# Antibody substitutions against an LTXXQ motif family protein

A lone phenylalanine is the only aromatic residue in the site studied here, a largely helical surface rich in charged side chains. The target is an LTXXQ motif family protein from Flavobacteriales, possibly just one domain, and the binder is an antibody Fv. All structures and effects described are computed predictions rather than measurements.

Target: MKKIIITLLFLAISFNSFSQKQKRGKHIKALKIAFITERLDLTTEEAEQFWPVYNAFETQRESLRKESRELRRGLDIETISDKEANDLVNSLISLENKRHSIQTNQIKDLLKVLPAKKIILLKATEDAFNKRMFEEMKKRKEQFRKNKP

Starting Fv: VH: DVQLQESGPSLVKPSQTLSLTCSVTGDSINFIIWSWIRKFPGNRLEYMGYVLFRGRTRYNPSLKSRISITRDTSKNQYYLDLNSVTTEDTATYYCANPWDFYWGQGTLVTVSA VL: DIVLTQSPATLSVTPGNSVSLSCRASQSIDAALHWYQQKSHESPRLLIKYASMLESGIPSRFRGRGRGTRFRLSINSVETEDFGMYFCQQNEELPFTFGGGTKLEIK

A model of the two together, with the target as the first chain:
């Protein structure tokens, strides 16, 4: 029953989410929430504590991605000086260190509210979700190519 | 440890240009996005704008015709110029990085005849 | 621009009591809401980032909650050092904006 509902949600999102990039992002987040909730079998108490922590770290990751895009907006490798290139490499190292810190801090904070087994399952669940989203988008692109004149 | 310090005049006459300097230590201004924020006497905070990698800027639309944010990477400093000031521009001015939550100590600038 | 509305404008409390401050966003900002304390003649001090993450060095009596458009900052057992201004800020989209502030004062 729950697997069928999740599959129908994926199909519905695939049809609608390709029309607008921002709208697609919101639908993908909703799918991810449904997928994680089902796979982790969270108790009511676990869910009430888990989602605020998870959402805060996901928002922090998105903020980091936005910072990275703004930092590199308009970069042209053919016109950048050696000094500017070195500064950019150091910036990329700094961004990677932040990304790593976010991930390790998430694990530490989630240990306060979930059993370790569910945290291990969360990582596998996130990987499975990403793989499934990639496969669904690949299928939509292939169907679009076949329908072209 | 990253530190930001504002400097510049504390008094500016109406119609003149307000010019401030932010000196950054502990990090290169090429690594992150640097901004100016001001706090009015009524405690209202306003984002003014920011400077990006390679000196690109983005300004609060309410200030677009009057504001210029520039930088000097060799001095690790960035600057605020606010043209044609009035008494409504009296505020405490902060340099800040809103992505990593760094703030300078702030400098009060009074616009008065 | 995303408008942040803080309430109440002023909150009077006796030390030892608990309080809750509100911040409402004009559109969803997920968890991209941050709380600052500012005392007279000081720079803003970050308390909570991303709605619920307590900044290092901030006492655990401070707690943030919320997602989307409704956010709260709670202070359990207010201490005399907690009086001052509190601001919320969003960094979901540019320009980043601030709430009008809540003044926490002694009753």
């Amino acid at each position: 029953m729950k697997k069928i509902i999740i599959t129908l949600l994926f199909l519905a999102i695939s049809f609608n989410s390709f029309s607008q990039k921002q709208k697609r992002g919101k639908h993908i987040k909703a799918l991810k929430i449904a997928f994680i909730t089902e796979r982790l079998d969270l108790t009511t108490e676990e869910a009430e504590q888990f989602w605020p922590v998870y959402n805060a770290f996901e928002t922090q990751r998105e903020s980091l991605r936005k910072e990275s895009r703004e930092l590199r907006r308009g970069l042209d490798i053919e016109t950048i000086s050696d000094k500017e290139a070195n500064d950019l490499v150091n910036s990329l190292i700094s961004l990677e260190n932040k990304r790593h810190s976010i991930q390790t801090n998430q694990i530490k904070d989630l240990l306060k509210v979930l059993p370790a087994k569910k945290i291990i399952l969360l990582k596998a669940t996130e990987d499975a979700f990403n793989k499934r989203m990639f496969e669904e988008m690949k299928k939509r692109k292939e169907q679009f190519r076949k329908n072209k004149p | 440890d990253v530190q930001l310090q504002e400097s510049g005049p504390s008094l500016v006459k109406p119609s003149q240009t307000l010019s401030l300097t932010c000196s950054v230590t502990g990090d290169s201004i090429n690594f992150i996005i640097w901004s100016w924020i001001r706090k009015f006497p009524g405690n209202r905070l306003e984002y003014m704008g920011y400077v990006l990698f390679r000196g690109r800027t983005r300004y609060n639309p309410s200030l677009k015709s009057r504001i210029s944010i520039t930088r000097d990477t060799s001095k690790n400093q960035y600057y605020l110029d606010l043209n044609s000031v009035t008494t409504e521009d009296t505020a405490t001015y902060y340099c800040a990085n809103p992505w990593d939550f760094y703030w300078g100590q702030g400098t009060l600038v009074t616009v008065s005849a | 621009d995303i408008v942040l509305t803080q309430s109440p404008a002023t909150l009077s409390v006796t030390p030892g009591n608990s309080v809750s401050l509100s911040c409402r966003a004009s559109q969803s900002i997920d968890a991209a809401l941050h709380w600052y304390q500012q005392k007279s003649h000081e720079s803003p001090r970050l308390l909570i980032k991303y709605a619920s993450m307590l900044e290092s060095g901030i006492p655990s009596r401070f707690r943030g909650r919320g997602r989307g458009t409704r956010f709260r900052l709670s202070i359990n057992s207010v201490e005399t050092e907690d009086f001052g201004m509190y601001f919320c800020q969003q960094n979901e989209e540019l320009p980043f904006t601030f709430g009008g502030g809540t003044k926490l004062e002694i009753k």

Numbering runs sequentially along each chain, without a standard antibody scheme. Antibody residues are labelled heavy-chain or light-chain; other residues belong to the target. Each mutant is made from and compared with the incumbent, the best design so far.

## Heavy-chain F31W and W99I, light-chain M53H

Heavy-chain Phe31 in CDR-H1 rests on Ser91, and heavy-chain Trp99 in CDR-H3 lies against Lys66 and Glu67. Light-chain Met53 in CDR-L2 covers Ala56, Phe57 and Gln60. The mutant is far less likely to bind, by the model, and is discarded. It has no reliable placement on the target, so contacts cannot explain the loss.

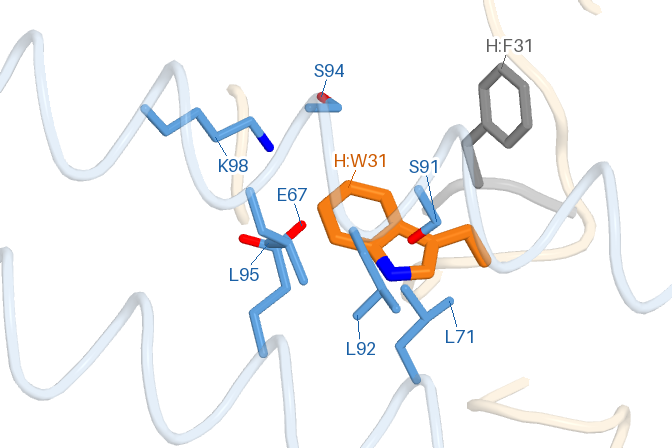
Heavy-chain F31W laid onto the incumbent's pose near Ser91 and Leu95, with the old side chain gray, the new one orange and target residues blue. Only one of the repeated predictions is pictured each time, with dashes for its possible hydrogen bonds; the text goes by what most predictions agree on, which may be fewer bonds.

## Heavy-chain F53M and W99D, light-chain E92D

Heavy-chain Phe53 in CDR-H2 meets Leu71 and Leu88, and heavy-chain Trp99 meets Lys66 and Glu67. Light-chain Glu92 in CDR-L3 holds Lys66 through a salt bridge and a backbone hydrogen bond. These substitutions are predicted to weaken binding greatly, and the incumbent stays. The position of the Fv is again uncertain. A new carboxylate beside Glu67 could be repelled, but no substitution is isolated.

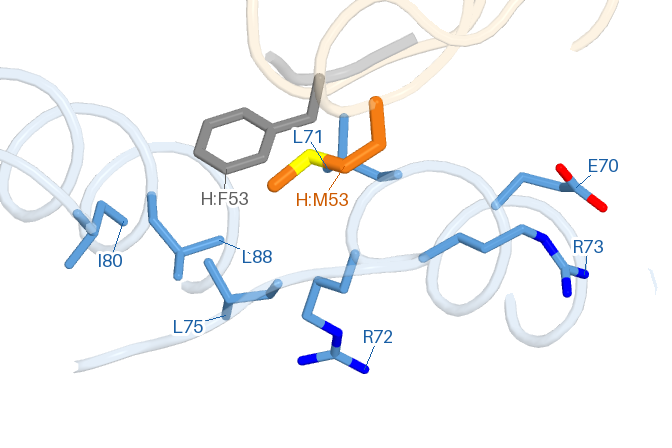
Heavy-chain F53M overlaid on the incumbent's pose near Leu71 and Leu88.

## Light-chain S52V

Light-chain Ser52 in CDR-L2 only grazes Pro52 and Ala56. Valine is predicted to strengthen binding and is carried forward. It settles against the target's Pro52, while heavy-chain Phe53 gains contact with Asp87. A branched hydrocarbon probably suits the nonpolar proline ring better than a small hydroxyl does.

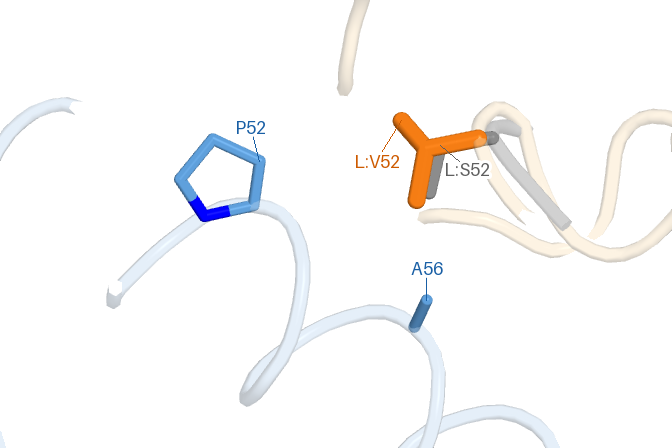
Light-chain S52V with target Pro52 and Ala56.

## Light-chain D30S and A32L

In CDR-L1, light-chain Asp30 pairs with Lys29, and light-chain Ala32 brushes Thr59. The substitutions are expected to hurt and are dropped. Serine trades the salt bridge for a hydrogen bond to Glu62, and leucine reaches Thr59, Ser63 and Lys66. However, hydrogen bonds from the light-chain Ala31 backbone to Thr59 and from light-chain Tyr50 to Ser63 disappear, and light-chain Glu92 nears the like-charged Glu62. The added bulk may disturb more than it contributes.

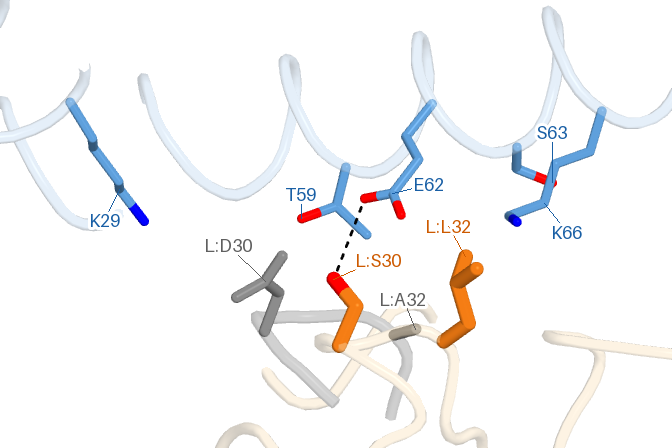
Light-chain D30S and A32L with Lys29, Thr59, Glu62, Ser63 and Lys66.

## Heavy-chain Y50L and R58F

Neither heavy-chain Tyr50 nor Arg58, both in CDR-H2, touches the target consistently at this stage. Replacing them is predicted to destabilize the complex severely, so the incumbent stands. No dependable binding arrangement emerges, and the contacts offer no explanation.

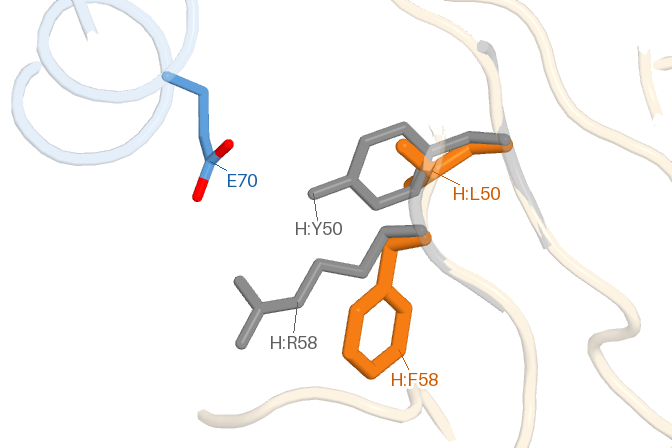
Heavy-chain Y50L and R58F superimposed on the incumbent's pose beside Glu70.

## Heavy-chain I33F and L52I, light-chain L94R

In the incumbent, heavy-chain Ile33 in CDR-H1 and light-chain Leu94 in CDR-L3 lack persistent contacts, and heavy-chain Leu52 in CDR-H2 just reaches Glu70. The mutant is more likely to bind, by the model, and becomes the incumbent. Heavy-chain Phe33 lies across Glu67 and Glu70, and heavy-chain Ile52 also leans on Glu70, though heavy-chain Phe53 leaves Asp87. Light-chain Arg94 finds no stable partner here. Covering the glutamates' methylene groups may help, but the credit belongs to the set.

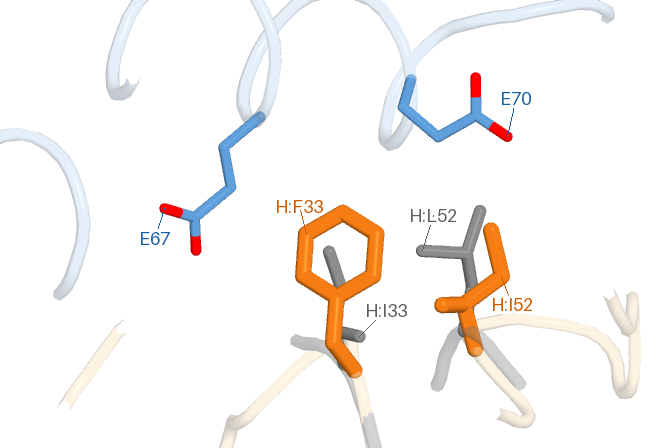
Heavy-chain I33F and L52I with Glu67 and Glu70.

## Light-chain M53L and E93D

Light-chain Met53 spans Ala56, Phe57 and Gln60, whereas light-chain Glu93 in CDR-L3 has no regular partner. This pair is predicted to stabilize the complex, and both are kept. Leucine retains Ala56 and Phe57 while releasing Gln60, and the aspartate remains unengaged. Elsewhere, heavy-chain Ile32 gains Ser91, Ser94 and Leu95, and charge repulsion between heavy-chain Arg56 and the target's Arg73 eases. The benefit may come from a subtle reseating of the Fv.

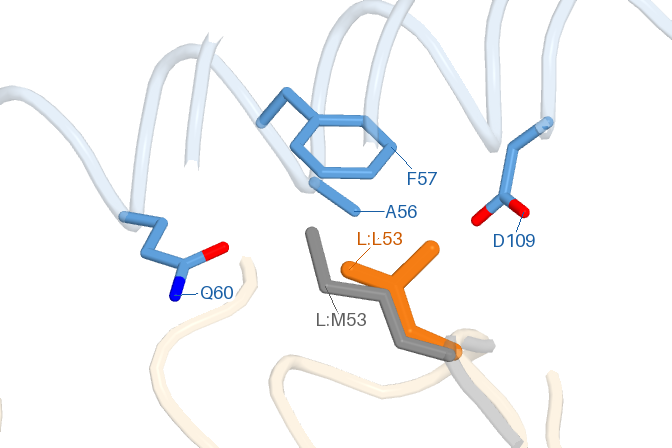
Light-chain M53L with Ala56, Phe57, Gln60 and Asp109.

## Heavy-chain R58Y and W99Q

Heavy-chain Arg58 now forms a salt bridge with Glu70 and lies against the like-charged Arg73. Heavy-chain Trp99 contacts Glu67. Predicted binding is essentially unchanged, and neither substitution is adopted. Tyrosine disengages, the heavy-chain Thr57 backbone loses its hydrogen bond to Arg73, and glutamine still meets Glu67. Removing an attraction and a repulsion together may roughly balance out.

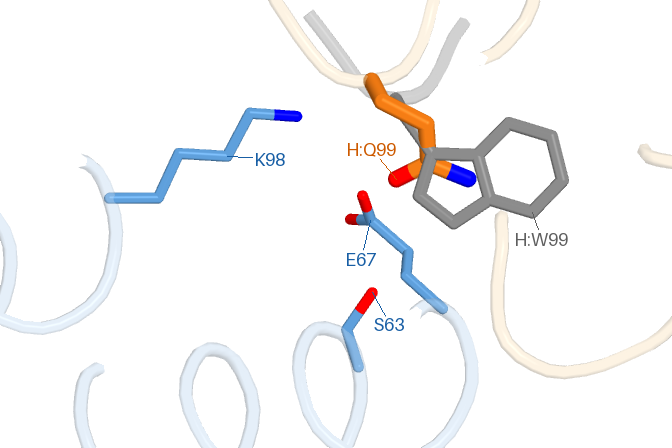
Heavy-chain W99Q with Ser63, Glu67 and Lys98.

## Heavy-chain N30A, light-chain A31I

Heavy-chain Asn30 in CDR-H1 makes a backbone hydrogen bond with Ser94, and light-chain Ala31 in CDR-L1 sits on Thr59. The pair is expected to hurt badly and is set aside. The Fv shifts: the new alanine contacts Asn90 and Ser91, and the isoleucine contacts Asn55 and Thr59. Heavy-chain Asp27 gains a salt bridge to Lys98, but heavy-chain Ile32 loses Ser91, Ser94 and Leu95. Either substitution could drive the movement, whose new contacts apparently fail to compensate.

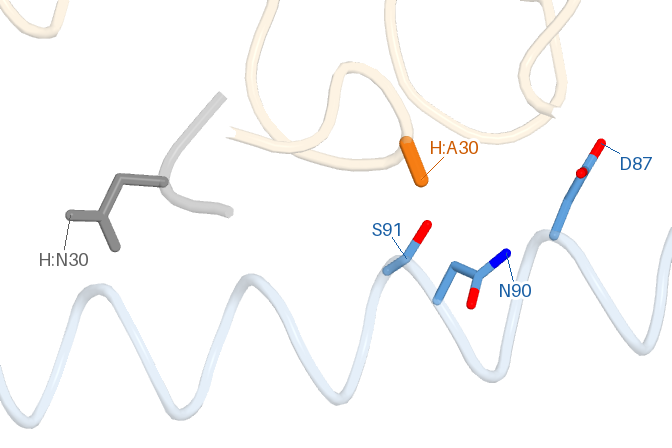
Heavy-chain N30A near Asp87, Asn90 and Ser91, with the old binder laid onto the new pose.

## Heavy-chain D100N, light-chain L53F

Heavy-chain Asp100 in CDR-H3 forms a salt bridge with Lys98, and light-chain Leu53 covers Ala56 and Phe57. The model predicts weaker binding, so the incumbent remains. Asparagine offers Lys98 only a hydrogen bond, while phenylalanine keeps the leucine's partners. Heavy-chain Arg56 also loses a hydrogen bond to the Leu71 backbone. The missing charge is a plausible cause, although the larger ring may contribute.

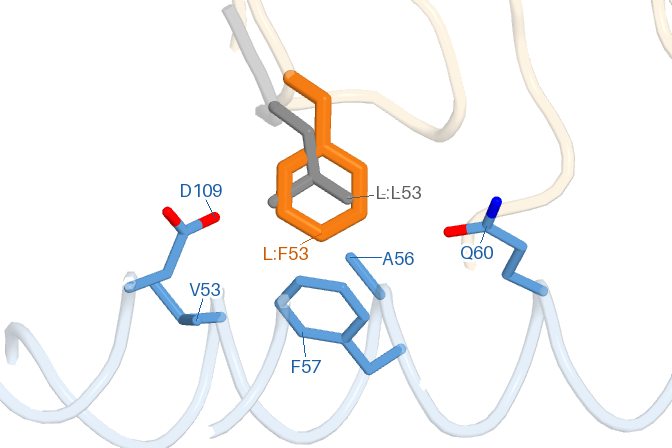
Light-chain L53F with Val53, Ala56, Phe57, Gln60 and Asp109.

## Heavy-chain R54E, light-chain E92D

Both original residues form salt bridges: heavy-chain Arg54 in CDR-H2 with Glu84, and light-chain Glu92 with Lys66. The mutant is predicted to bind much more weakly and is rejected. The model cannot place it with confidence. Charge reversal opposite Glu84 would turn attraction into repulsion, though this pair alone cannot establish the cause.

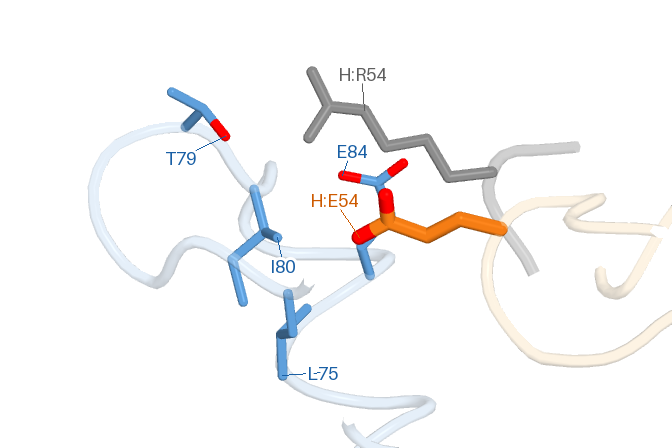
Heavy-chain R54E laid onto the incumbent's pose near Ile80 and Glu84.

## Light-chain E92D

Here light-chain Glu92, the partner of Lys66, is shortened on its own. The change is expected to make little difference, and the incumbent is retained. Aspartate preserves both the salt bridge and the backbone hydrogen bond, probably because the flexible lysine adapts. This points to heavy-chain R54E as the source of the preceding loss.

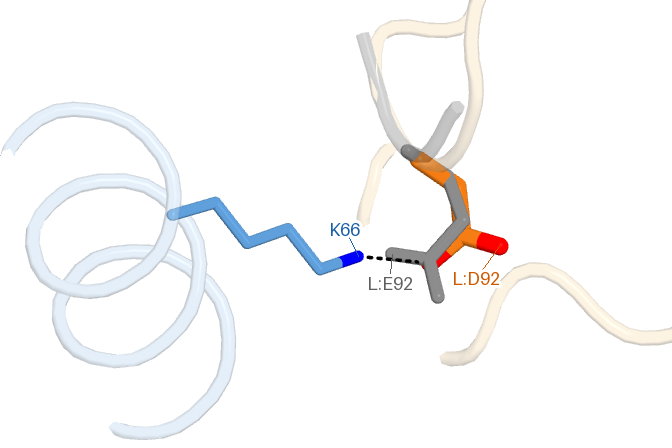
Light-chain E92D with Lys66.

## Heavy-chain G55R and W99Q, light-chain E92D

Heavy-chain Gly55 in CDR-H2 has no lasting contact, heavy-chain Trp99 touches Glu67, and light-chain Glu92 pairs with Lys66. The mutant is about as likely to bind as the incumbent, by the model, and is not kept. The new arginine stays free, glutamine hydrogen-bonds to Ser63, and aspartate holds Lys66. CDR-H2 loses hydrogen bonds to Leu71 and Arg73, while heavy-chain Ile32 gains Glu67. These exchanges may offset one another.

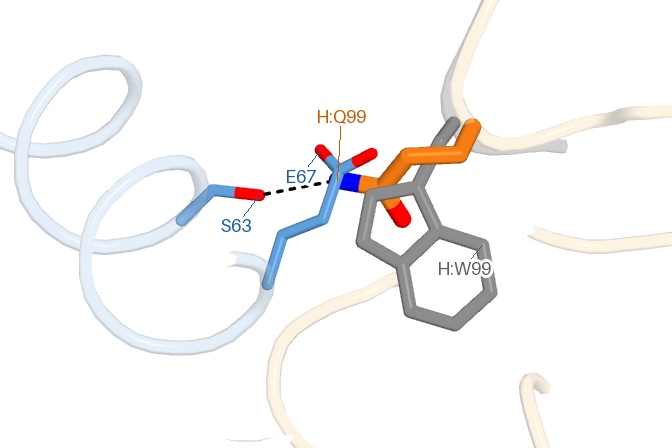
Heavy-chain W99Q with Ser63 and Glu67.

## Heavy-chain I29K

Heavy-chain Ile29 in CDR-H1 lightly touches Asn90 and Ser94. Lysine leaves predicted stability much the same and is not carried forward. It rests against Asn90, and heavy-chain Arg54 reaches Ile80, but heavy-chain Arg56 again approaches the positive Arg73. The new charge finds no acidic partner, which may explain the lack of benefit.

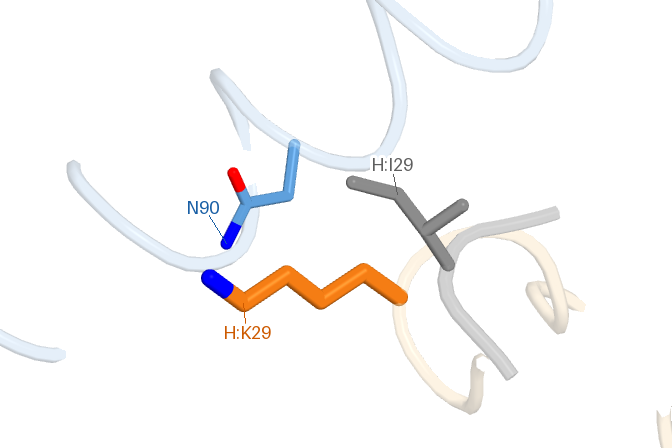
Heavy-chain I29K with Asn90.

## What this target wants

The best design combines heavy-chain I33F and L52I with light-chain S52V, M53L, E93D and L94R. It is predicted to bind far better than the starting Fv, with a confidently modelled interface.

Final Fv: VH: DVQLQESGPSLVKPSQTLSLTCSVTGDSINFIFWSWIRKFPGNRLEYMGYVIFRGRTRYNPSLKSRISITRDTSKNQYYLDLNSVTTEDTATYYCANPWDFYWGQGTLVTVSA VL: DIVLTQSPATLSVTPGNSVSLSCRASQSIDAALHWYQQKSHESPRLLIKYAVLLESGIPSRFRGRGRGTRFRLSINSVETEDFGMYFCQQNEDRPFTFGGGTKLEIK

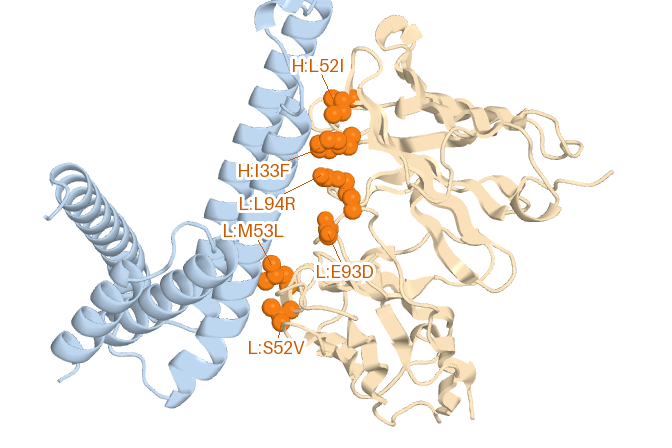
The whole final complex, with the target pale blue, the binder pale orange and side chains that differ from the start as orange spheres.

The predictions favor nonpolar side chains of moderate size on the proline and phenylalanine patch: light-chain Val52 on Pro52, and light-chain Leu53 on Ala56 and Phe57. Beside them, light-chain Tyr50 hydrogen-bonds to Ser63. Heavy-chain Ile32 covers Leu95, Ile52 now meets Leu71, and Phe33 spans Glu67 and Glu70. In the final model, Glu70 also receives a hydrogen bond from heavy-chain Tyr50 and salt bridges from heavy-chain Arg58 and light-chain Arg94.

The predictions also favor complementary charges, most clearly heavy-chain Arg54 opposite Glu84. Acids suit heavy-chain position 100 facing Lys98, light-chain position 30 facing Lys29, and light-chain position 92 facing Lys66, where either length serves. Heavy-chain position 99 appears to tolerate glutamine.

Above all, the models argue against an acid facing Glu84. On the less certain evidence of combined substitutions, they also disfavor neutralizing the partners of Lys29 and Lys98, enlarging light-chain Ala31 or Ala32, and replacing heavy-chain Tyr50 with leucine.